Client: A phenylalanine sits in a loop at the site on my target, the glutaredoxin domain of rice monothiol glutaredoxin-S11. How does my antibody Fv meet it?

Target: KERLESLVNFSTVMAFIKGTPEEPKCGFSGKLVHILKQEKIPFSSFDILTDDEVRQGLKLLSNWPSYPQLYINGELVGGSDIVMEMHKSGELKKVLSEKGIVA

Starting Fv: VH: QVQLVQSGAEVKKPGSSVKVSCKASGYTFTDYGISWVRQAPGQGLEYLGIILIFANMMNYNEKFKGRVTITADKSTSTAYMELSSLRSEDTAVYYCARTSIGTSGRSYAFDVWGQGTMVTVSS VL: DVVMTQSPLSLPVTLGQPASISCRSSQSLLQSNGITRLYWFQQRPGQSPRRLIYEVSNRDSGVPDRFSGSGSGTDFTLKISRVEAEDVGVYYCMQESHYRFTFGQGTKLEIK

Predicted structure:
């Protein structure tokens, strides 16, 4: 649990994905990374394929069964679908602006 | 007893690199991060960066713009900080410290410090 | 990044008298979970820093009870109720947010 919380809080915007931002290993992870890069949002990521304890533990901690998972200030925002909806509606940029992450 | 022991003092020429080691004992190395701080003579403390050992994830002070590289060797319980393209302004004592952020209601930020490593950069 | 500003930078004190060191952050340090990650360190001459106070007001083990921390939001204080000779040194506040740490400039405590 302490390891999971240290990862979730590692940066203001923290993404748990399959693969890396340079080589996403699933389409949903790729879409999430694309949105973050398009909006020029600084973020850190963790490749859950490299650590099964993290992969399974975050599902339990967040009560969210799939990847990717995006966290802002240590709180789960959602997976690819929710982040895409927030991006399309402008809500993602609004939330990040309110937290001082983007202009 | 928790202990961080650093490598010895170094004298370097401008433009070169230095790599300082920090060997941990008395606790489970992978359960914590190792952070690095420096202190120029007569000056305050300046954060360089951290590695979360179990995840091999690093966070660096942006001021150093890629001149700092922090690594760890789990098999020897040793963390390393490398600073490249040295300048005279990099003359300082470099410290490692144990750091972890947990939910147990306690913060472990900088709770144990190494003894410091003097790095002198001169022509 | 969060800027930490200490005052005073130099603090001459008579033995046995109280001392107070102020630390101000450029933005609130209160996290949504109610935790404020504000720390105080002491560095005696020639030594590595030593943590005194974690999370605003909690003394580390072995720290004398004459040291106390308080504050909230952006304004924090370290107090020494009766300064002793061994308290000479430099005191730093530090904040943490998502593994980004920033220190105040330091306050040098000296005996008059």
């Amino acid at each position: 649990k302490e390891r999971l919380e240290s990862l979730v809080n590692f940066s203001t915007v923290m993404a748990f994905i399959k693969g890396t931002p340079e080589e996403p290993k699933c389409g949903f992870s790729g879409k999430l990374v694309h949105i973050l890069k398009q909006e020029k949002i600084p973020f850190s990521s963790f490749d859950i394929l490299t650590d099964d304890e993290v992969r399974q533990g975050l599902k339990l901690l967040s009560n969210w069964p799939s990847y990717p998972q995006l966290y802002i200030n240590g709180e789960l925002v959602g997976g690819s679908d929710i982040v895409m909806e927030m991006h399309k509606s402008g809500e993602l940029k609004k939330v990040l602006s309110e937290k001082g992450i983007v202009a | 007893q928790v202990q961080l022991v650093q490598s010895g003092a170094e004298v370097k020429k401008p433009g070169s690199s230095v790599k300082v080691s920090c060997k941990a004992s008395g606790y489970t190395f992978t359960d914590y991060g190792i952070s690095w701080v420096r202190q120029a003579p007569g000056q305050g403390l300046e954060y360089l960066g951290i590695i979360l050992i179990f995840a091999n994830m690093m966070n660096y002070n942006e001021k150093f713009k890629g001149r700092v590289t922090i690594t760890a060797d789990k098999s020897t319980s040793t963390a390393y900080m490398e600073l490249s393209s040295l300048r005279s302004e990099d003359t300082a004592v470099y410290y490692c410290a144990r750091t972890s952020i947990g939910t147990s209601g306690r913060s472990y930020a900088f709770d144990v410090w190494g003894q410091g490593t003097m790095v002198t950069v001169s022509s | 990044d969060v800027v930490m500003t200490q005052s005073p930078l130099s603090l001459p004190v008579t033995l046995g008298q109280p001392a107070s060191i102020s630390c101000r952050s450029s933005q609130s340090l209160l996290q949504s979970n109610g935790i404020t990650r504000l720390y105080w360190f002491q560095q005696r001459p020639g030594q590595s820093p030593r943590r005194l106070i974690y999370e605003v007001s909690n003394r580390d083990s072995g720290v004398p009870d004459r040291f106390s921390g308080s504050g909230s939001g952006t304004d924090f204080t370290l107090k020494i109720s009766r300064v002793e000779a061994e308290d000479v040194g430099v005191y730093y506040c530090m904040q943490e947010s998502h593994y980004r740490f920033t220190f105040g400039q330091g306050t040098k405590l000296e005996i008059k």

Consultant: That is Phe10. I mark binder residues HC or LC, for heavy or light chain, and number each chain sequentially; unmarked residues are the target's. HC Leu52, HC Met57, HC Asn59 and LC Tyr99 surround Phe10. On the preceding helix, Arg3 hydrogen-bonds to HC Thr30 and forms a salt bridge with HC Asp31. All structures and outcomes here are predictions, and experiments might show otherwise.

Client: Quick sanity check on HC p.Phe54Asp with HC p.Met57Ile: gain, loss, or wash?

Consultant: A large predicted loss. HC Phe54 normally lies against Arg3 and Leu7, and HC Met57 against Phe10, Met14 and Phe46. The edited Fv has no reliable placement. Lost hydrophobic coverage is plausible, but either edit could be responsible.

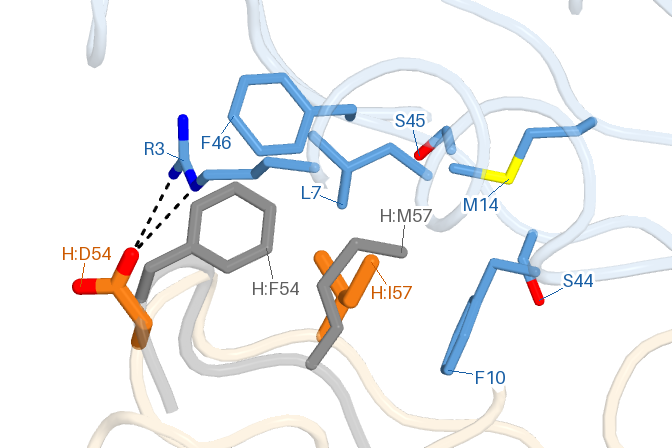
HC p.Phe54Asp and HC p.Met57Ile near Arg3, Leu7, Phe10 and Phe46, with old side chains gray, new ones orange and target residues blue. In every panel, a dashed line is a polar contact in that particular model; the text follows the consensus of the predictions, so the two can differ.

Client: Does LC p.His98Leu make this a better or a worse binder?

Consultant: Neither; it is predicted to stay comparable, so we keep the starting template. LC His98 contacts Ser11, Thr12 and Asn73, hydrogen-bonding to Asn73 and the Asn9 backbone. Leucine cannot make those bonds but rests against Asn9, Ser11 and Thr12, so packing may compensate.

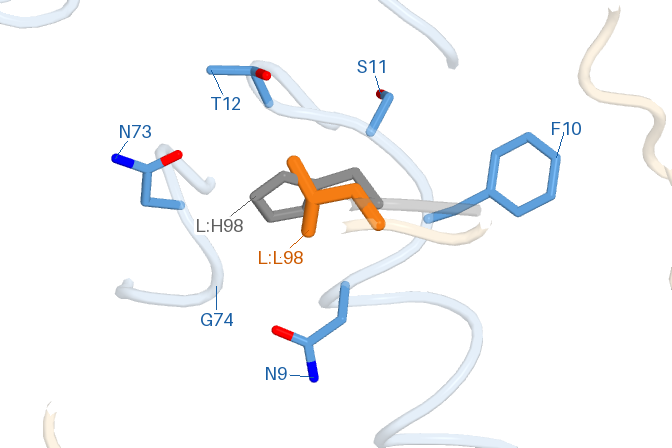
LC p.His98Leu beside Asn9, Ser11, Thr12 and Asn73.

Client: Would ordering HC p.Phe54Glu with HC p.Thr103Tyr give me a better binder?

Consultant: No, a worse one in the predictions. HC Glu54 trades packing against Arg3 and Leu7 for a salt bridge to Arg3, which loses its bonds to HC Thr30 and HC Asp31. HC Tyr103 touches Glu5 and Asn9 but gives up threonine's hydrogen bonds to Glu5.

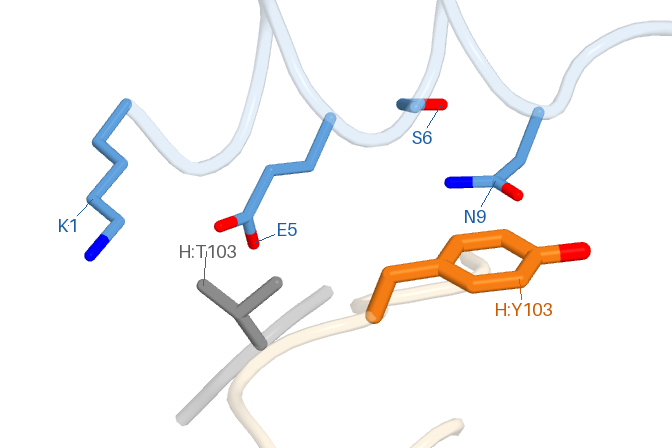
HC p.Thr103Tyr beside Glu5, Ser6 and Asn9.

Client: Is HC p.Phe54Asp with HC p.Met58Phe an upgrade?

Consultant: No, a steep predicted downgrade, with no dependable structure. HC Met58 only grazes Phe10, whereas HC Phe54 covers Arg3 and Leu7. Every design replacing that ring with an acid has suffered, suggesting a preference for nonpolar contact, though none isolates the edit.

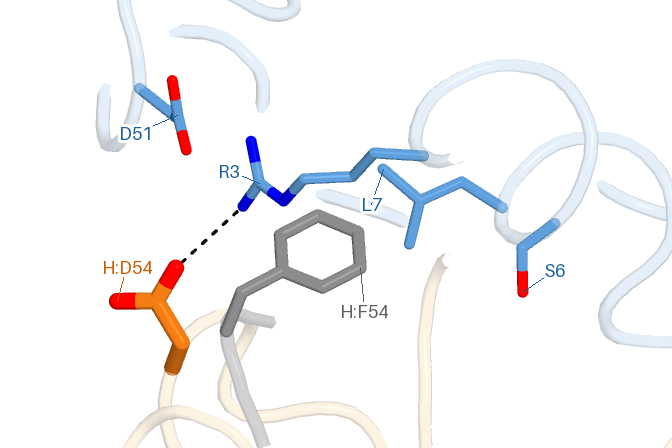
HC p.Phe54Asp near Arg3, Ser6 and Leu7.

Client: HC p.Leu52Ala: gain, loss, or wash?

Consultant: A predicted loss. Leucine spans Ser6 and Phe10; alanine reaches only Phe10. Neighbouring residues gain contacts, but HC Thr30 and HC Asp31 release Arg3. Leucine's bulk may help seat the helix.

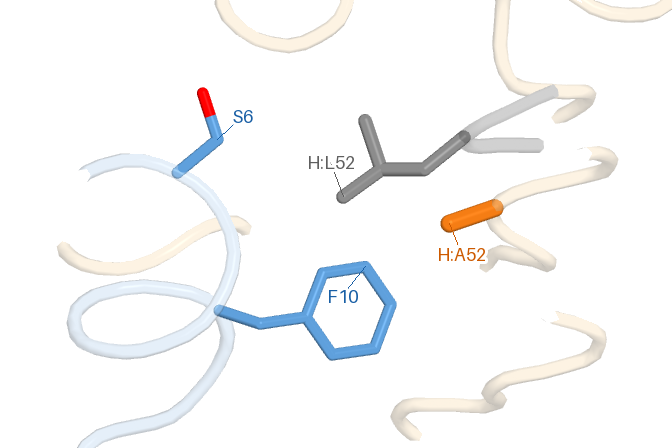
HC p.Leu52Ala beside Ser6 and Phe10.

Client: Can you assess whether HC p.Gly33Ala with HC p.Ile101Leu makes a better or a worse binder?

Consultant: A better binder, as modelled, and it becomes the template. HC Ile101 merely brushes Glu2 and Ser6, while leucine settles against both, perhaps because it branches farther from the backbone. HC position 33 has no consistent target contact before or after. Some hydrogen bonds disappear elsewhere, and neither edit can take sole credit.

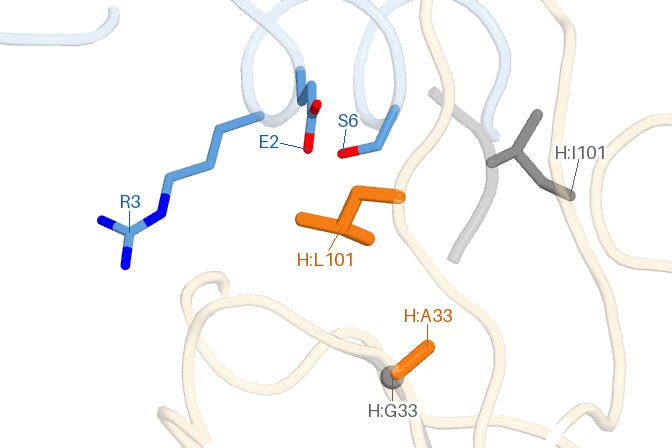
HC p.Gly33Ala and HC p.Ile101Leu with Glu2, Arg3 and Ser6.

Client: Would HC p.Asn56Gly with HC p.Met58Lys give me a better binder than I have now?

Consultant: Yes, a better one by prediction, and both edits join the template. HC position 56 still makes no lasting contact, and HC Lys58 skims Phe10 as methionine does. The contacts do not explain this gain.

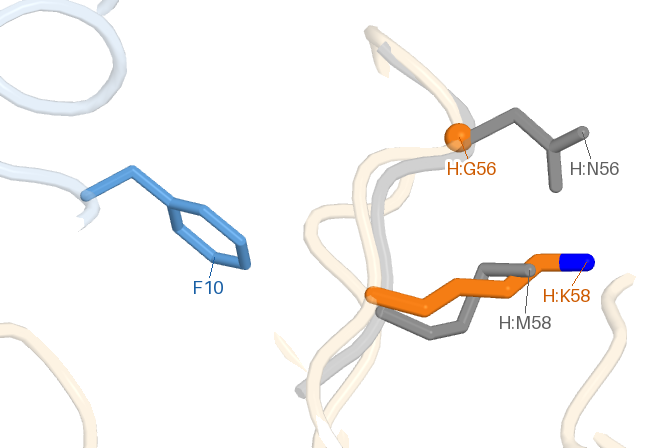
HC p.Asn56Gly and HC p.Met58Lys with Phe10.

Client: Is HC p.Leu101Arg with LC p.His98Tyr an upgrade?

Consultant: No, a large computed downgrade. In this template HC Leu101 lies against Arg3 and Ser6; arginine instead forms a salt bridge with Glu2. LC Tyr98 covers histidine's patch, but bonds to the Asn73 backbone in place of histidine's bonds to Asn9 and Asn73. This pair alone cannot tell us which edit hurts.

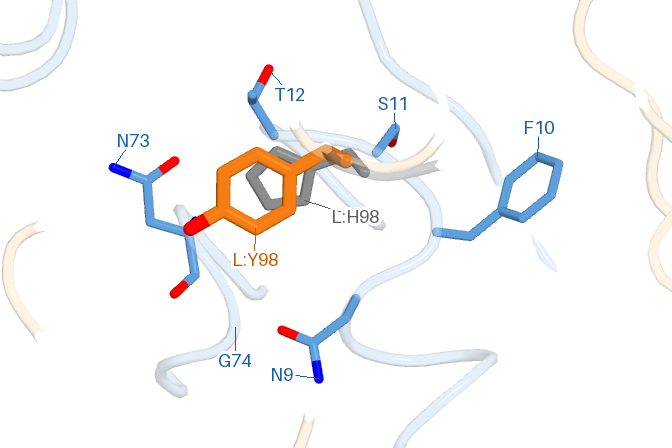
LC p.His98Tyr near Asn9, Ser11, Thr12 and Asn73.

Client: Quick check on HC p.Ile50Trp with HC p.Leu52Val: gain, loss, or wash?

Consultant: A heavy predicted loss, without a trustworthy bound arrangement. HC Ile50 sits at the fringe of Phe10, and HC Leu52 contacts Ser6 and Phe10. Enlarging one while shortening the other may spoil the fit around that ring.

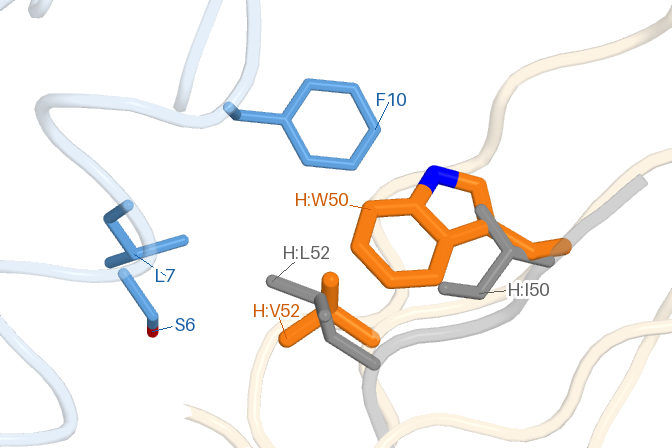
HC p.Ile50Trp and HC p.Leu52Val near Ser6, Leu7 and Phe10.

Client: Does HC p.Lys58Trp with HC p.Asn59Leu leave the binder better or worse?

Consultant: Much worse, as predicted. HC Trp58 stays marginal to Phe10, and HC Leu59 touches it as asparagine does. LC His98 loses packing against Asn73, but such modest changes hardly account for the drop.

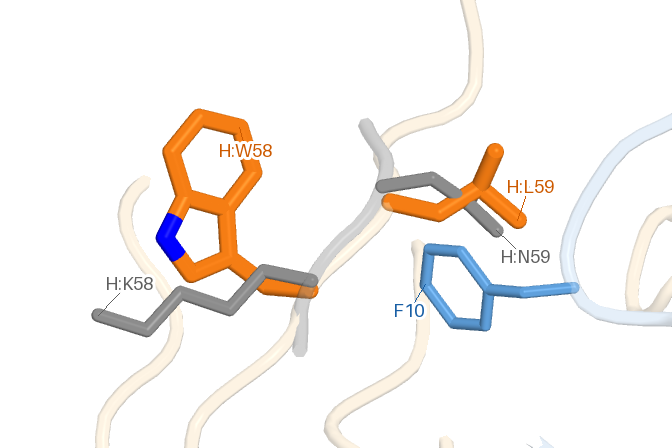
HC p.Lys58Trp and HC p.Asn59Leu beside Phe10.

Client: Would ordering HC p.Thr30Glu get me a better binder?

Consultant: No, an equivalent one is expected, so the template keeps threonine. Its hydrogen bond to Arg3 gives way to a glancing contact, despite glutamate's complementary charge. A new bond from LC Arg100 to Ser44 may offset that.

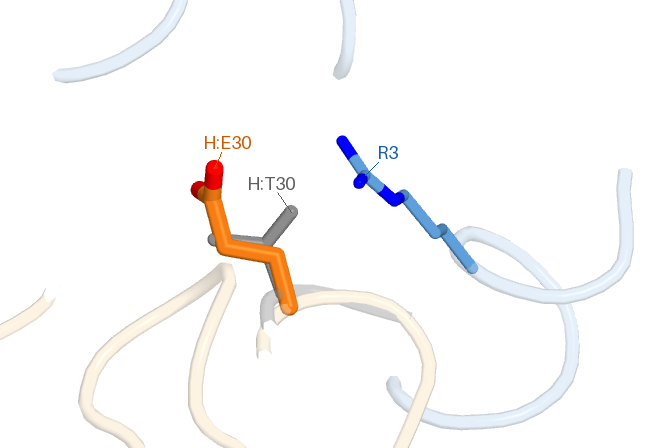
HC p.Thr30Glu beside Arg3.

Client: Is HC p.Thr103Gly with LC p.His98Gln an upgrade?

Consultant: No, a predicted downgrade. HC Gly103 makes a backbone hydrogen bond to Glu5, which threonine now scarcely reaches. However, LC Gln98 replaces histidine's broad contacts with a bond to Thr12. HC Met57 also leaves Phe46, and HC Asn59 leaves Phe10, so lost packing may outweigh the new bonds.

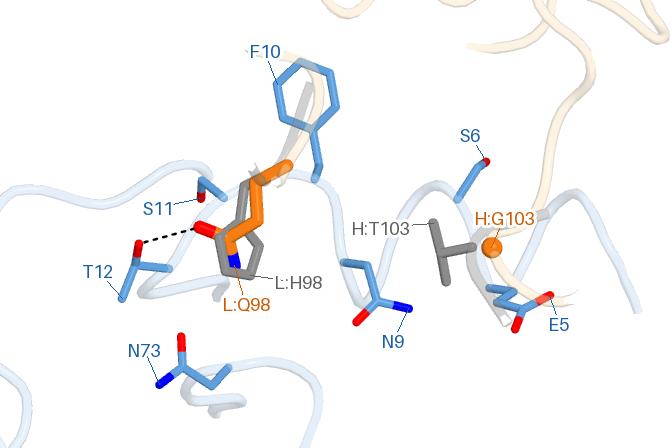
HC p.Thr103Gly and LC p.His98Gln with Glu5, Asn9, Thr12 and Asn73.

Client: Sanity check on HC p.Leu101Trp: gain, loss, or wash?

Consultant: A large modelled loss. Leucine contacts Arg3 and Ser6; tryptophan keeps only Ser6, which HC Leu52 no longer reaches. The rigid indole is probably too bulky to sit well against this helix.

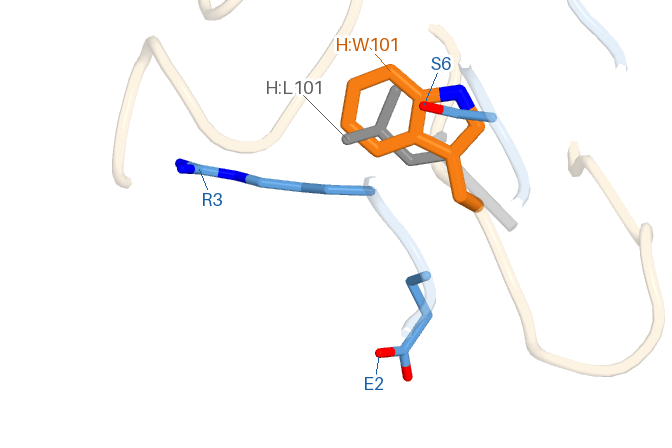
HC p.Leu101Trp beside Glu2, Arg3 and Ser6.

Client: Would you judge HC p.Ile50Leu with LC p.His98Thr a better or a worse binder?

Consultant: A worse binder, by prediction. HC Leu50 turns a faint Phe10 contact into packing, but the short LC Thr98 retains only Ser11, dropping Asn9, Thr12 and Asn73. HC Leu101 and LC Tyr99 also lose Ser6.

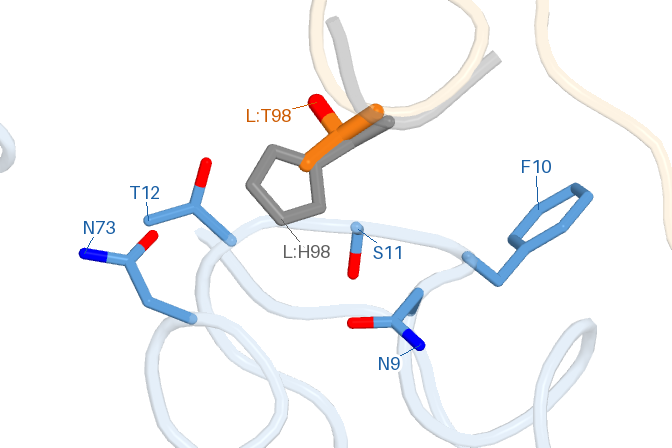
LC p.His98Thr near Asn9, Ser11, Thr12 and Asn73.

Client: Would ordering LC p.His98Tyr alone give me a better binder?

Consultant: Yes, a better one is predicted, and it becomes the template. Tyrosine keeps Ser11, Thr12 and the hydrogen bond to Asn73, and lies against Asn9 instead of bonding to its backbone. A larger ring with a polar tip seems to suit these polar loops. This also points to HC p.Leu101Arg as the liability in the earlier pair.

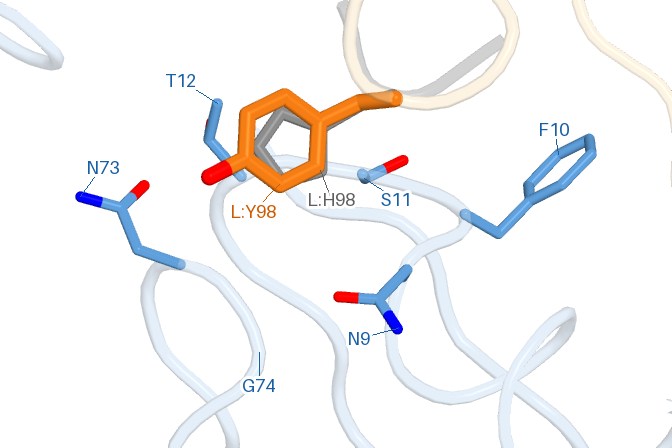
LC p.His98Tyr among Asn9, Ser11, Thr12 and Asn73.

Client: Is HC p.Met57Leu with LC p.Tyr99Phe an upgrade?

Consultant: No, a computed downgrade. HC Met57 spans Phe10 and Phe46, whereas the shorter, branched leucine reaches only Phe10. LC Phe99 keeps Ser6 and Phe10 and adds Asn9, but LC Arg100 loses its bond to Ser11. Either the reduced reach or the missing hydroxyl could matter.

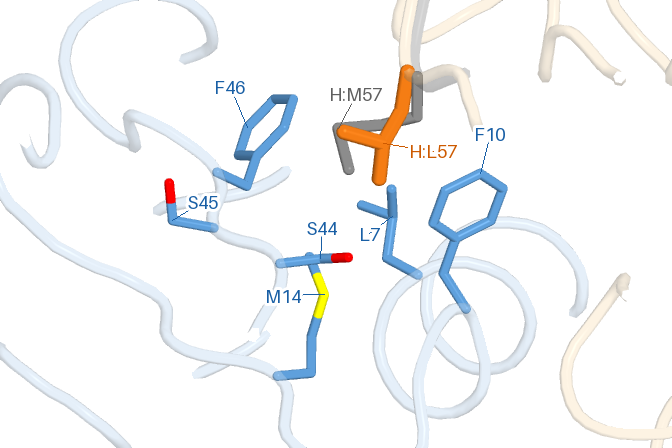
HC p.Met57Leu near Phe10, Met14 and Phe46.

Client: HC p.Met57Trp with HC p.Leu101Glu: gain, loss, or wash?

Consultant: A major predicted loss, and the Fv's position becomes uncertain. Tryptophan may crowd Phe10 and Phe46 where flexible methionine fits. Glutamate replaces leucine's nonpolar surface at Arg3 and Ser6 with a charge that nearby Glu2 might repel.

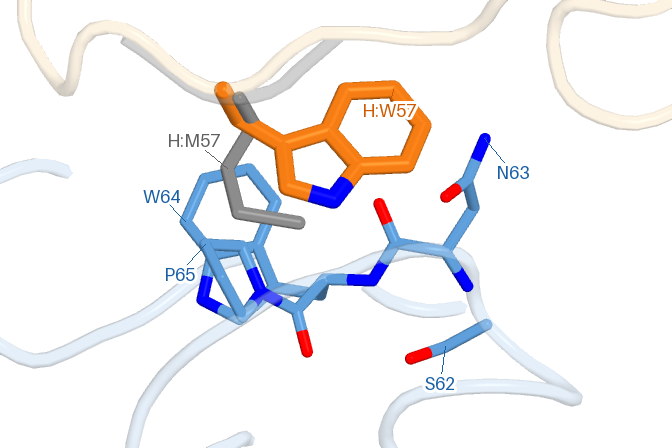
HC p.Met57Trp near Ser62, Asn63, Trp64 and Pro65, with the old binder overlaid on the new pose.

Client: Does HC p.Leu52Thr with LC p.Arg100Leu turn this into a better or a worse binder?

Consultant: A far worse one is predicted, with no convincing complex. Threonine is smaller and more polar than the leucine covering Ser6 and Phe10. LC Arg100 hydrogen-bonds to Ser11 and the Phe10 backbone, which a leucine side chain cannot do. Both edits may contribute.

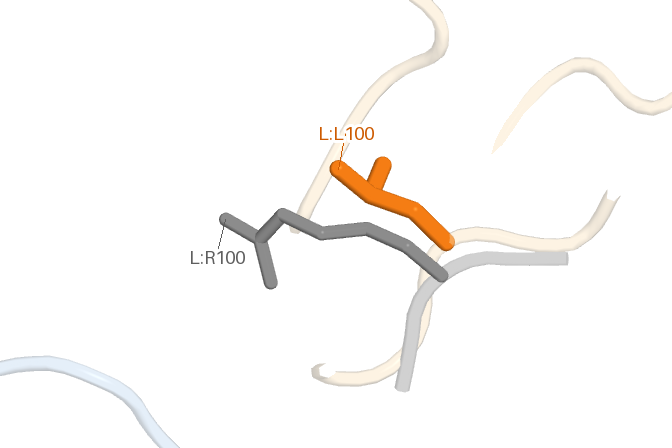
LC p.Arg100Leu, with the old binder overlaid on the new pose and no target residue close enough to draw.

Client: Would ordering LC p.Tyr99Leu improve on what I have?

Consultant: No, expect a far worse binder. LC Tyr99 rests against Ser6 and Phe10, and with leucine the Fv cannot be placed reliably. This lone edit suggests that hydrophobicity is no substitute for tyrosine's broad ring.

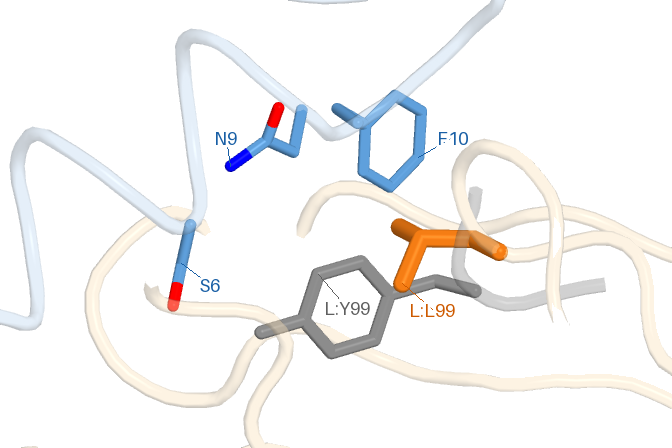
LC p.Tyr99Leu beside Ser6, Asn9 and Phe10.

Client: Which design comes out best overall?

Consultant: The template carrying HC p.Gly33Ala, HC p.Asn56Gly, HC p.Met58Lys, HC p.Ile101Leu and LC p.His98Tyr. It is predicted to be far better than the start, with a confidently modelled interface.

Final Fv: VH: QVQLVQSGAEVKKPGSSVKVSCKASGYTFTDYAISWVRQAPGQGLEYLGIILIFAGMKNYNEKFKGRVTITADKSTSTAYMELSSLRSEDTAVYYCARTSLGTSGRSYAFDVWGQGTMVTVSS VL: DVVMTQSPLSLPVTLGQPASISCRSSQSLLQSNGITRLYWFQQRPGQSPRRLIYEVSNRDSGVPDRFSGSGSGTDFTLKISRVEAEDVGVYYCMQESYYRFTFGQGTKLEIK

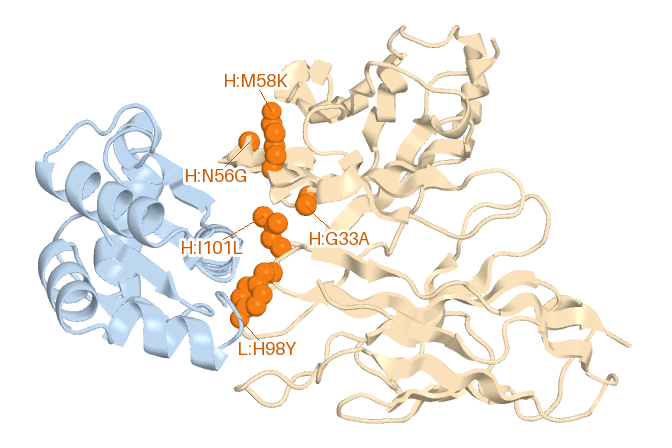
The final complex, with the target pale blue, the binder pale orange and side chains differing from the start as orange spheres.

Client: What does this target want from a binder?

Consultant: The predictions favor a fitted, largely nonpolar surround for Phe10: leucine at HC 52, methionine at HC 57 reaching Phe46, and tyrosine at LC 99. Along the helix, they favor phenylalanine at HC 54 and leucine at HC 101, with HC Asp31 pairing with Arg3. The polar loops suit tyrosine at LC 98 and hydrogen bonds from LC Arg100. HC Ala33, HC Gly56 and HC Lys58 belong to favorable pairs, though their individual roles are unresolved.

The predictions disfavor shrinking HC 52, tryptophan or arginine at HC 101, and leucine at LC 99. Paired edits also caution against acids at HC 54, replacing HC Met57, and glutamine or threonine at LC 98. Designs that trade packing for a new salt bridge are predicted to fare worse here.